# A minibinder against a trigger factor domain protein

The starting design was a helical minibinder of 92 residues, set against helices of the trigger factor C-terminal domain-containing protein from Candidatus Saccharibacteria bacterium oral taxon 488. Every structure and outcome here was computed, and no affinity was measured.

Target: MNNDNTSQVNLDEALITVDQLREMGINLPEQQLQELAAHVQDTINERIGEEAVESLTGEQLEELITMQDSGAPGDQISEWLRTRVPDYEQIVEDNTMIVLGEVVDDIDAIQQPKSEADSE

Starting design: SEESLLSLVKRLIRLLEKKLKENGADNPIEAFEEVEEIILEEAKDNEDYDILRRVLRILKRKFERIVKFNENNGDSFDVLREFRRFFFFPIV

A model of the two together, with the target as the first chain:
């Protein structure tokens, strides 16, 4: 029984996996699906970061950039953001759903069997 | 303030992307320095100017490291992607 509902993406795990993409109906070879999952994750993270930093003061932004320059681990930075950004979990959820929805739409357009070579 | 520090940094990134695409990224550090000069001049009266200077120094250092790391990978697009990841989402 496949559960391909993107609304079930766990807020505590914004990690996009090959299995999730496959459950969403994306039919690609394993290597390409791994590359897609990494790209999707990067896109989601970029959107989350862009929205999350909108809530920061200049001093907080400097602190964040300094933590990154110092090599702070990502989970420490996520916890820092969670305590300073109102509705951080909602930002994560909303952007995850937006990006996954866009990916499904884009892939449907690519996987349609009417490409020049396939439809003959 | 009149233009936020975040807005100024976003504009720096946008200008850098444009400059690297137009010029083929032959000298990305020079491109960063040119854009940095534009942003600092525009922001000289901004109340967050001192913070902006400190943030840009950190961002430039990170950009230089990314450029050096990718110097044999051959794609300026990858440099911008890594730089944007540093700024927009510190969680790897």
């Amino acid at each position: 029984m496949n559960n391909d509902n993107t609304s079930q993406v766990n807020l505590d795990e914004a990690l996009i996996t090959v299995d999730q993409l496959r459950e969403m109906g994306i039919n690609l070879p394993e290597q390409q699906l791994q590359e897609l999952a990494a790209h999707v994750q990067d896109t989601i993270n970029e959107r989350i970061g862009e929205e999350a930093v909108e809530s920061l003061t200049g001093e907080q932004l400097e602190e964040l950039i300094t933590m990154q320059d110092s090599g702070a681990p990502g989970d420490q930075i996520s916890e820092w953001l969670r305590t300073r950004v109102p509705d951080y979990e909602q930002i994560v959820e909303d952007n995850t759903m937006i990006v996954l929805g866009e990916v499904v739409d884009d892939i449907d357009a690519i996987q349609q069997p009417k490409s020049e070579a396939d439809s003959e | 303030s009149e233009e936020s520090l975040l807005s100024l940094v976003k504009r720096l990134i946008r200008l850098l992307e444009k400059k690297l695409k137009e010029n083929g990224a032959d000298n990305p550090i020079e491109a960063f320095e040119e854009v940095e000069e534009i942003i600092l001049e525009e922001a000289k009266d901004n109340e967050d100017y001192d913070i902006l200077r400190r943030v840009l120094r950190i961002l430039k250092r990170k950009f230089e490291r990314i450029v050096k790391f990718n110097e044999n990978n051959g794609d300026s697009f990858d440099v911008l992607r890594e730089f944007r990841r540093f700024f927009f989402f510190p969680i790897v």

On binder helix 1, Leu5 and Leu6 met the target's Leu61, while Lys10 paired with its Glu54. Helix 3 followed the target from Gly58 to Asp69, offering aliphatic side chains and arginines. The binder's tail, a loop rich in phenylalanine, spread across the neighboring surface.

## The tail and helix 3

The first mutant combined R84K and F86I. Binder Arg84 had formed a salt bridge with target Glu46, and Phe86 had rested on Ile65, Gln68 and Asp69, hydrogen-bonding to Gln68 through the backbone. In this variant, the predicted bond with the target was about as strong as in the starting design, which was kept. Lys84 found no lasting partner and Ile86 only grazed Gln68, suggesting that the original contacts were dispensable in this pose.

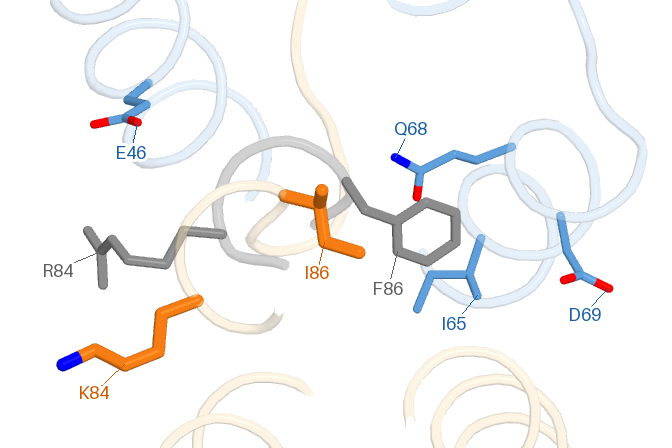
R84K and F86I, with old side chains in gray, new ones in orange, and target Glu46, Ile65, Gln68 and Asp69 in blue. Only one of the repeated predictions is pictured each time, with dashes for its possible hydrogen bonds; the text follows the consensus of the predictions, so the two can differ.

R85A removed the binder arginine that paired with target Asp42. With this mutation, the binder was expected to bind about as tightly, so the starting design remained. Ala85 made no steady contact. The salt bridge apparently added little, as is common when charges are well solvated.

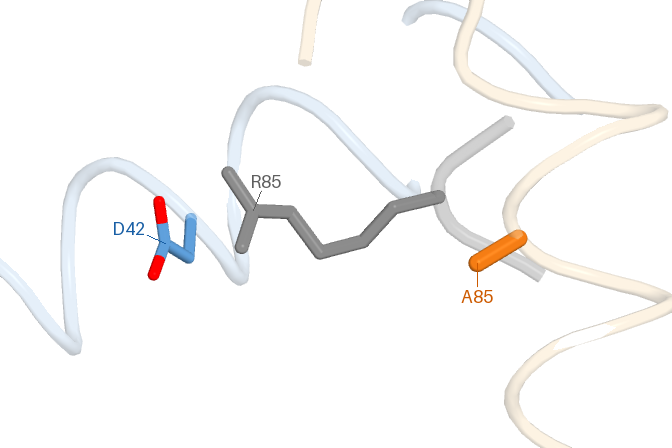
R85A with target Asp42.

V55W replaced a helix 3 valine that lay against target Glu62. With V55W, predicted binding weakened sharply, and the mutation was dropped. No reliable pose emerged, so the new contacts are unknown, but the large indole may not fit between the helices.

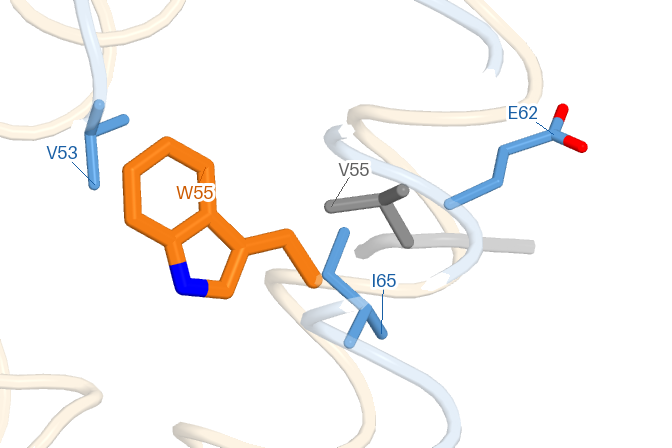
V55W with target Val53, Glu62 and Ile65.

R84K was next paired with F89G, changing the binder residues that met target Glu46 and Asn45, respectively. With these in place, modelled binding was weaker than for the starting design, which stayed. Lys84 again lacked a steady partner, and Gly89 scarcely reached Asn45. Glycine removes packing surface and loosens a loop, though the cost cannot be assigned to either mutation alone.

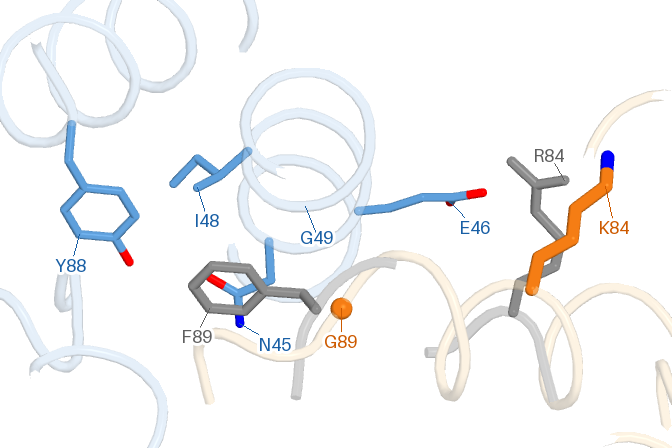
R84K and F89G with target Asn45, Glu46, Ile48, Gly49 and Tyr88.

R85P and V92Q changed the arginine paired with target Asp42 and the terminal valine, which brushed target Asn45 and Gly74. Put simply, the pair was predicted to make the binder stick more tightly, and this became the best design so far. Pro85 only skimmed Gln68, and Gln92 had no steady contact. The pose shifted, however, bringing binder Ile58, Phe86 and Phe87 onto target Thr66, Leu61 and Asp42, respectively, while some earlier tail contacts vanished. Proline restricts the backbone and may have reshaped the tail, but its effect was not isolated.

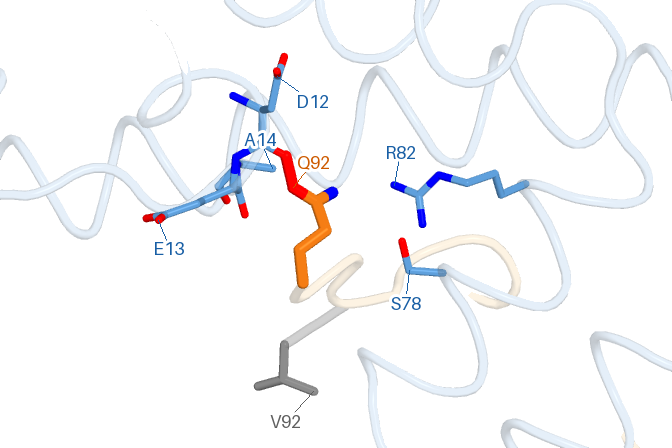
V92Q with target Asp12, Glu13, Ala14, Ser78 and Arg82, the old binder overlaid on the new pose.

F89G was then tried alone, with binder Phe89 now only brushing target Asp42, Asn45 and Gly74. Carrying F89G, the binder formed a predicted interaction roughly matching that of the best design so far, which was retained. Gly89 had no steady contact. In this pose the ring probably had little to contribute.

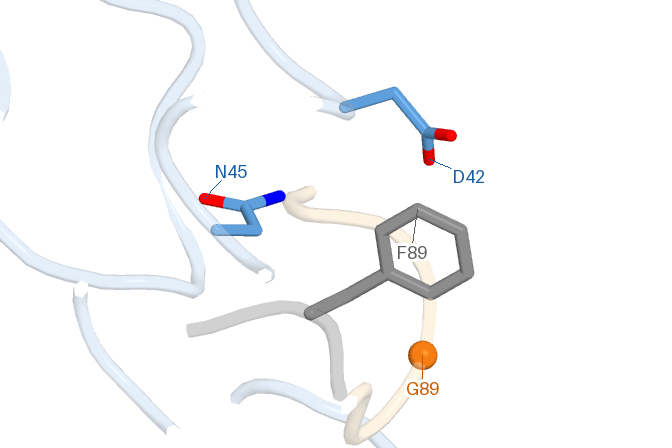
F89G with target Asp42 and Asn45.

## Helix 1 and the tail

L5S and F89N replaced the binder leucine lying on target Gly58 and Leu61, along with that loosely engaged phenylalanine. In this variant, the computed bond was far weaker than in the best design so far, and neither mutation was kept. Ser5 hardly reached the leucine's partners, Asn89 found none, and the pose moved. Since the ring at 89 had just proved expendable, lost hydrophobic packing at 5 is the likelier cause, although asparagine could carry its own cost.

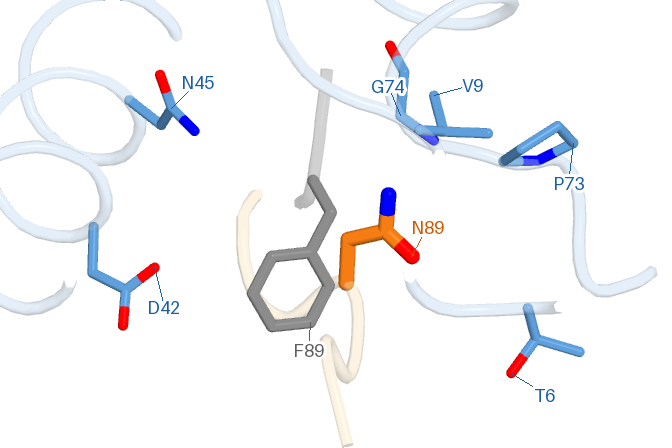
F89N with target Thr6, Val9, Asp42, Asn45, Pro73 and Gly74.

L5V put a shorter, branched side chain at the same site beside target Gly58 and Leu61. With L5V, the binder was expected to bind more tightly, and the mutation was carried forward. Val5 kept only the Gly58 contact. Some packing elsewhere was lost, but binder Phe89 settled onto target Asn45, Ile48 and Ile77. A compact nonpolar group may let the binder seat better against glycine, which has no side chain to hold a partner away.

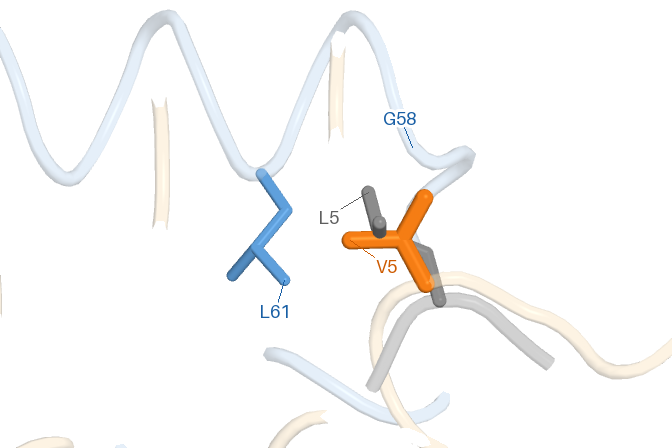
L5V with target Gly58 and Leu61.

## Helices 3 and 4 and the tail

V55I and R84L altered the binder valine on target Glu62 and the arginine that lay against Glu46 and paired with its charge. With these mutations, predicted binding weakened greatly, and both were discarded. Ile55 reached target Leu61 as well as Glu62, but Leu84 had no steady contact. The pose shifted, and binder Phe86 left target Glu50 and Val53. Crowding at 55, lost charge at 84, or both could be responsible.

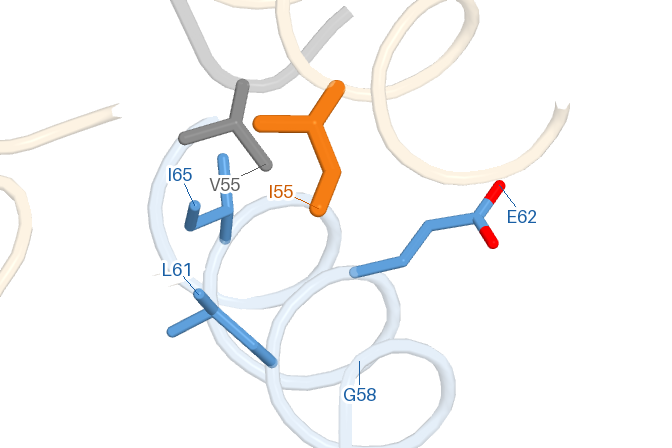
V55I with target Gly58, Leu61, Glu62 and Ile65.

R61L and F87H came together. Binder Arg61 had paired with target Asp69, while Phe87 lay on Asp42, Asn45 and Glu46. With the pair in place, modelled binding was stronger than for the best design so far, and both were adopted. The new leucine made no steady contact, but binder Leu59 now met target Ile65. His87 hydrogen-bonded to the side chain and backbone of Asp42 while staying against Glu46. A polar ring plausibly suits this acidic patch better than a phenyl ring, though neither mutation was tested separately.

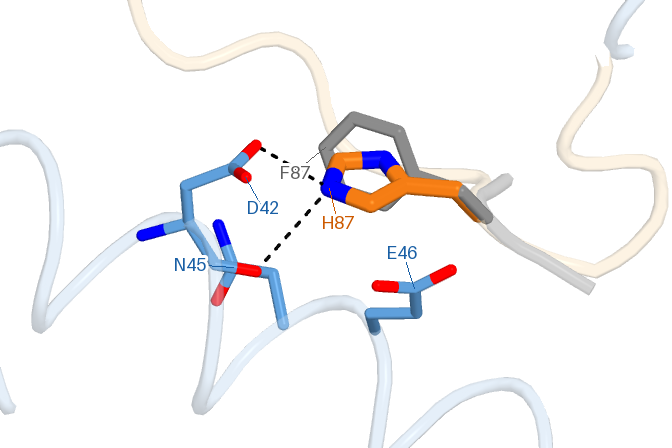
F87H with target Asp42, Asn45 and Glu46.

N73S changed a binder helix 3 residue with no steady target contact. Put simply, it left the binder predicted to stick much as before, and it was not kept. Ser73 also stayed clear of the target, which probably explains the indifference.

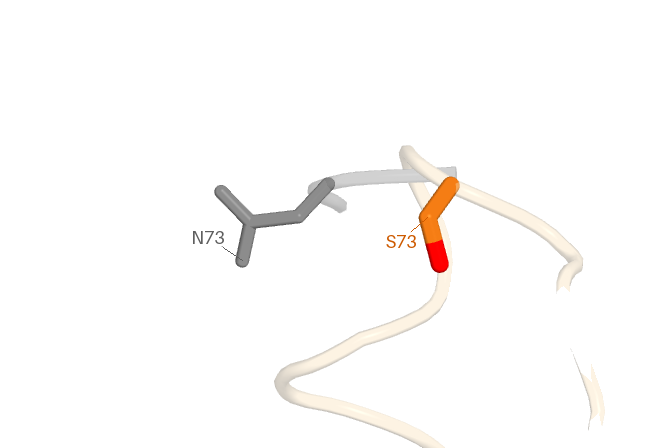
N73S, the old binder overlaid on the new pose, with no target residue near enough to draw.

F88K replaced a binder ring by now nestled among target Gly49, Val53, Leu64, Ile65, Gln68 and Ile77. Carrying F88K, the binder formed a far weaker predicted interaction than the best design so far, which stood. Lys88 merely brushed Asn45, Glu46 and Gln68, and binder His87 lost its hydrogen bond to the target's Asp42 backbone. Burying a charge in a largely nonpolar pocket is costly, so the tail probably lost its anchor.

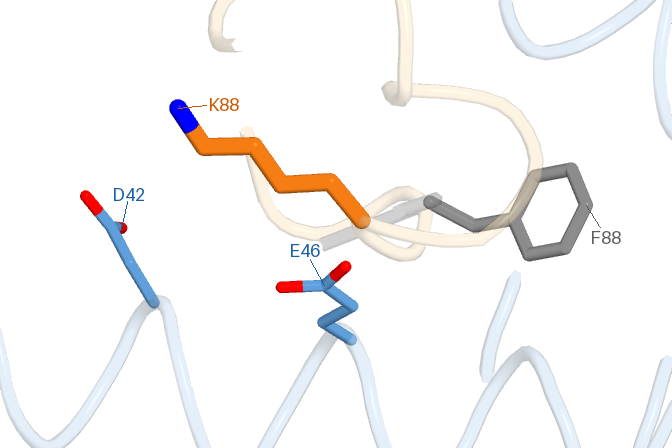
F88K with target Asp42 and Glu46, the old binder overlaid on the new pose.

N73S returned alongside L80I in binder helix 4, where the leucine likewise had no steady target contact. In this variant, the predicted bond was about as strong as in the best design so far, and neither mutation was taken up. Both new side chains remained off the interface, where conservative changes would be expected to matter little.

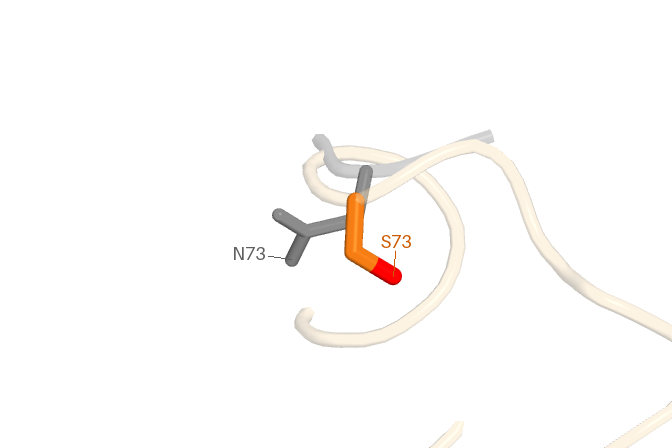
N73S, with no target residue close enough to show.

## The hydrophobic contacts and their acidic rim

L6Y and I58L changed binder Leu6, which touched target Val53, Glu54 and Leu61, and Ile58, which touched Ile65, Thr66 and Asp69. With these mutations, the binder was expected to bind less tightly, so both were rejected. Tyr6 lost target Leu61, Leu58 retained only Ile65, and binder Lys10 parted from Glu54. A new salt bridge from binder Lys62 to Asp69 evidently did not compensate. Either side chain may have fitted less snugly.

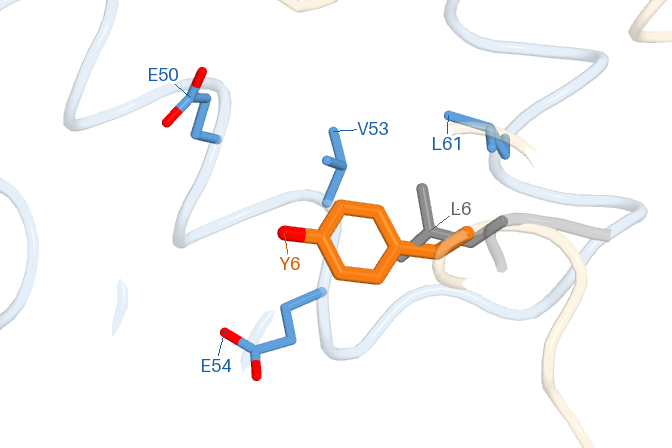
L6Y with target Glu50, Val53, Glu54 and Leu61.

V5H replaced the binder valine resting on target Gly58. With V5H, computed binding weakened sharply, and valine stayed. His5 touched Thr57 and Gly58 and hydrogen-bonded to the Gly58 backbone, yet binder Leu6 lost target Leu61 and binder Ile58 lost Thr66. The bulkier, polar ring seems to have disturbed packing worth more than its hydrogen bond.

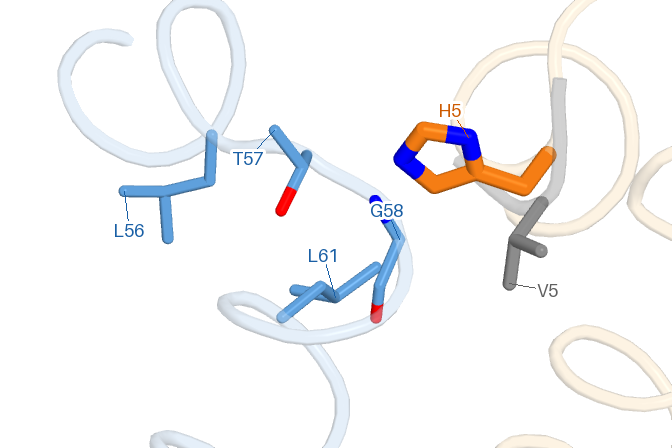
V5H with target Leu56, Thr57, Gly58 and Leu61.

R84K was combined with F86W. Binder Arg84 now bridged target Asp42 and Glu46, and Phe86 lay on Glu50 and Val53. With these in place, predicted binding was weaker than for the best design so far, which was kept. Lys84 held only Glu46, Trp86 added Gly49, and binder His87 lost its bond to the Asp42 backbone. Lysine may span neighboring carboxylates less well than arginine, or the larger ring may have displaced the tail.

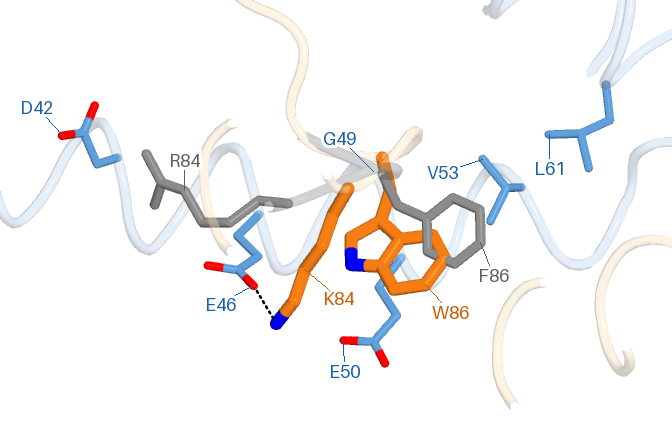
R84K and F86W with target Asp42, Glu46, Gly49, Glu50, Val53 and Leu61.

## The whole interface

The best design overall carried L5V, R61L, R85P, F87H and V92Q. It was predicted to bind far better than the starting design, with a confidently modelled interface.

Final design: SEESVLSLVKRLIRLLEKKLKENGADNPIEAFEEVEEIILEEAKDNEDYDILRRVLRILKLKFERIVKFNENNGDSFDVLREFRPFHFFPIQ

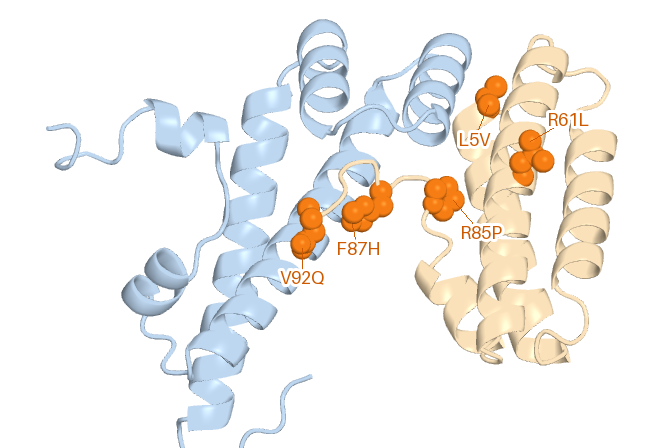
The final complex, with the target in pale blue, the binder in pale orange and the changed side chains as orange spheres.

Against this target, the predictions favor a hydrophobic anchor with polar support. Binder Phe88 fills the pocket around target Val53, Leu64, Ile65 and Ile77, flanked by Phe86 and Phe89. At the acidic Asp42 and Glu46 patch, they favor keeping Arg84 and His87, though neither was varied alone.

Along the helices, they favor compact nonpolar residues: binder Val5 on target Gly58, Val55 on Glu62, and probably Leu6 on Leu61 and Ile58 on Ile65. Binder Lys10, Arg54 and Arg65 complement the surrounding acids, although the original salt bridges at 61 and 85 were dispensable. The predictions argue against charge at 88, bulk at 55 and polar residues at 5, and against any new contact that comes at the expense of the surrounding packing.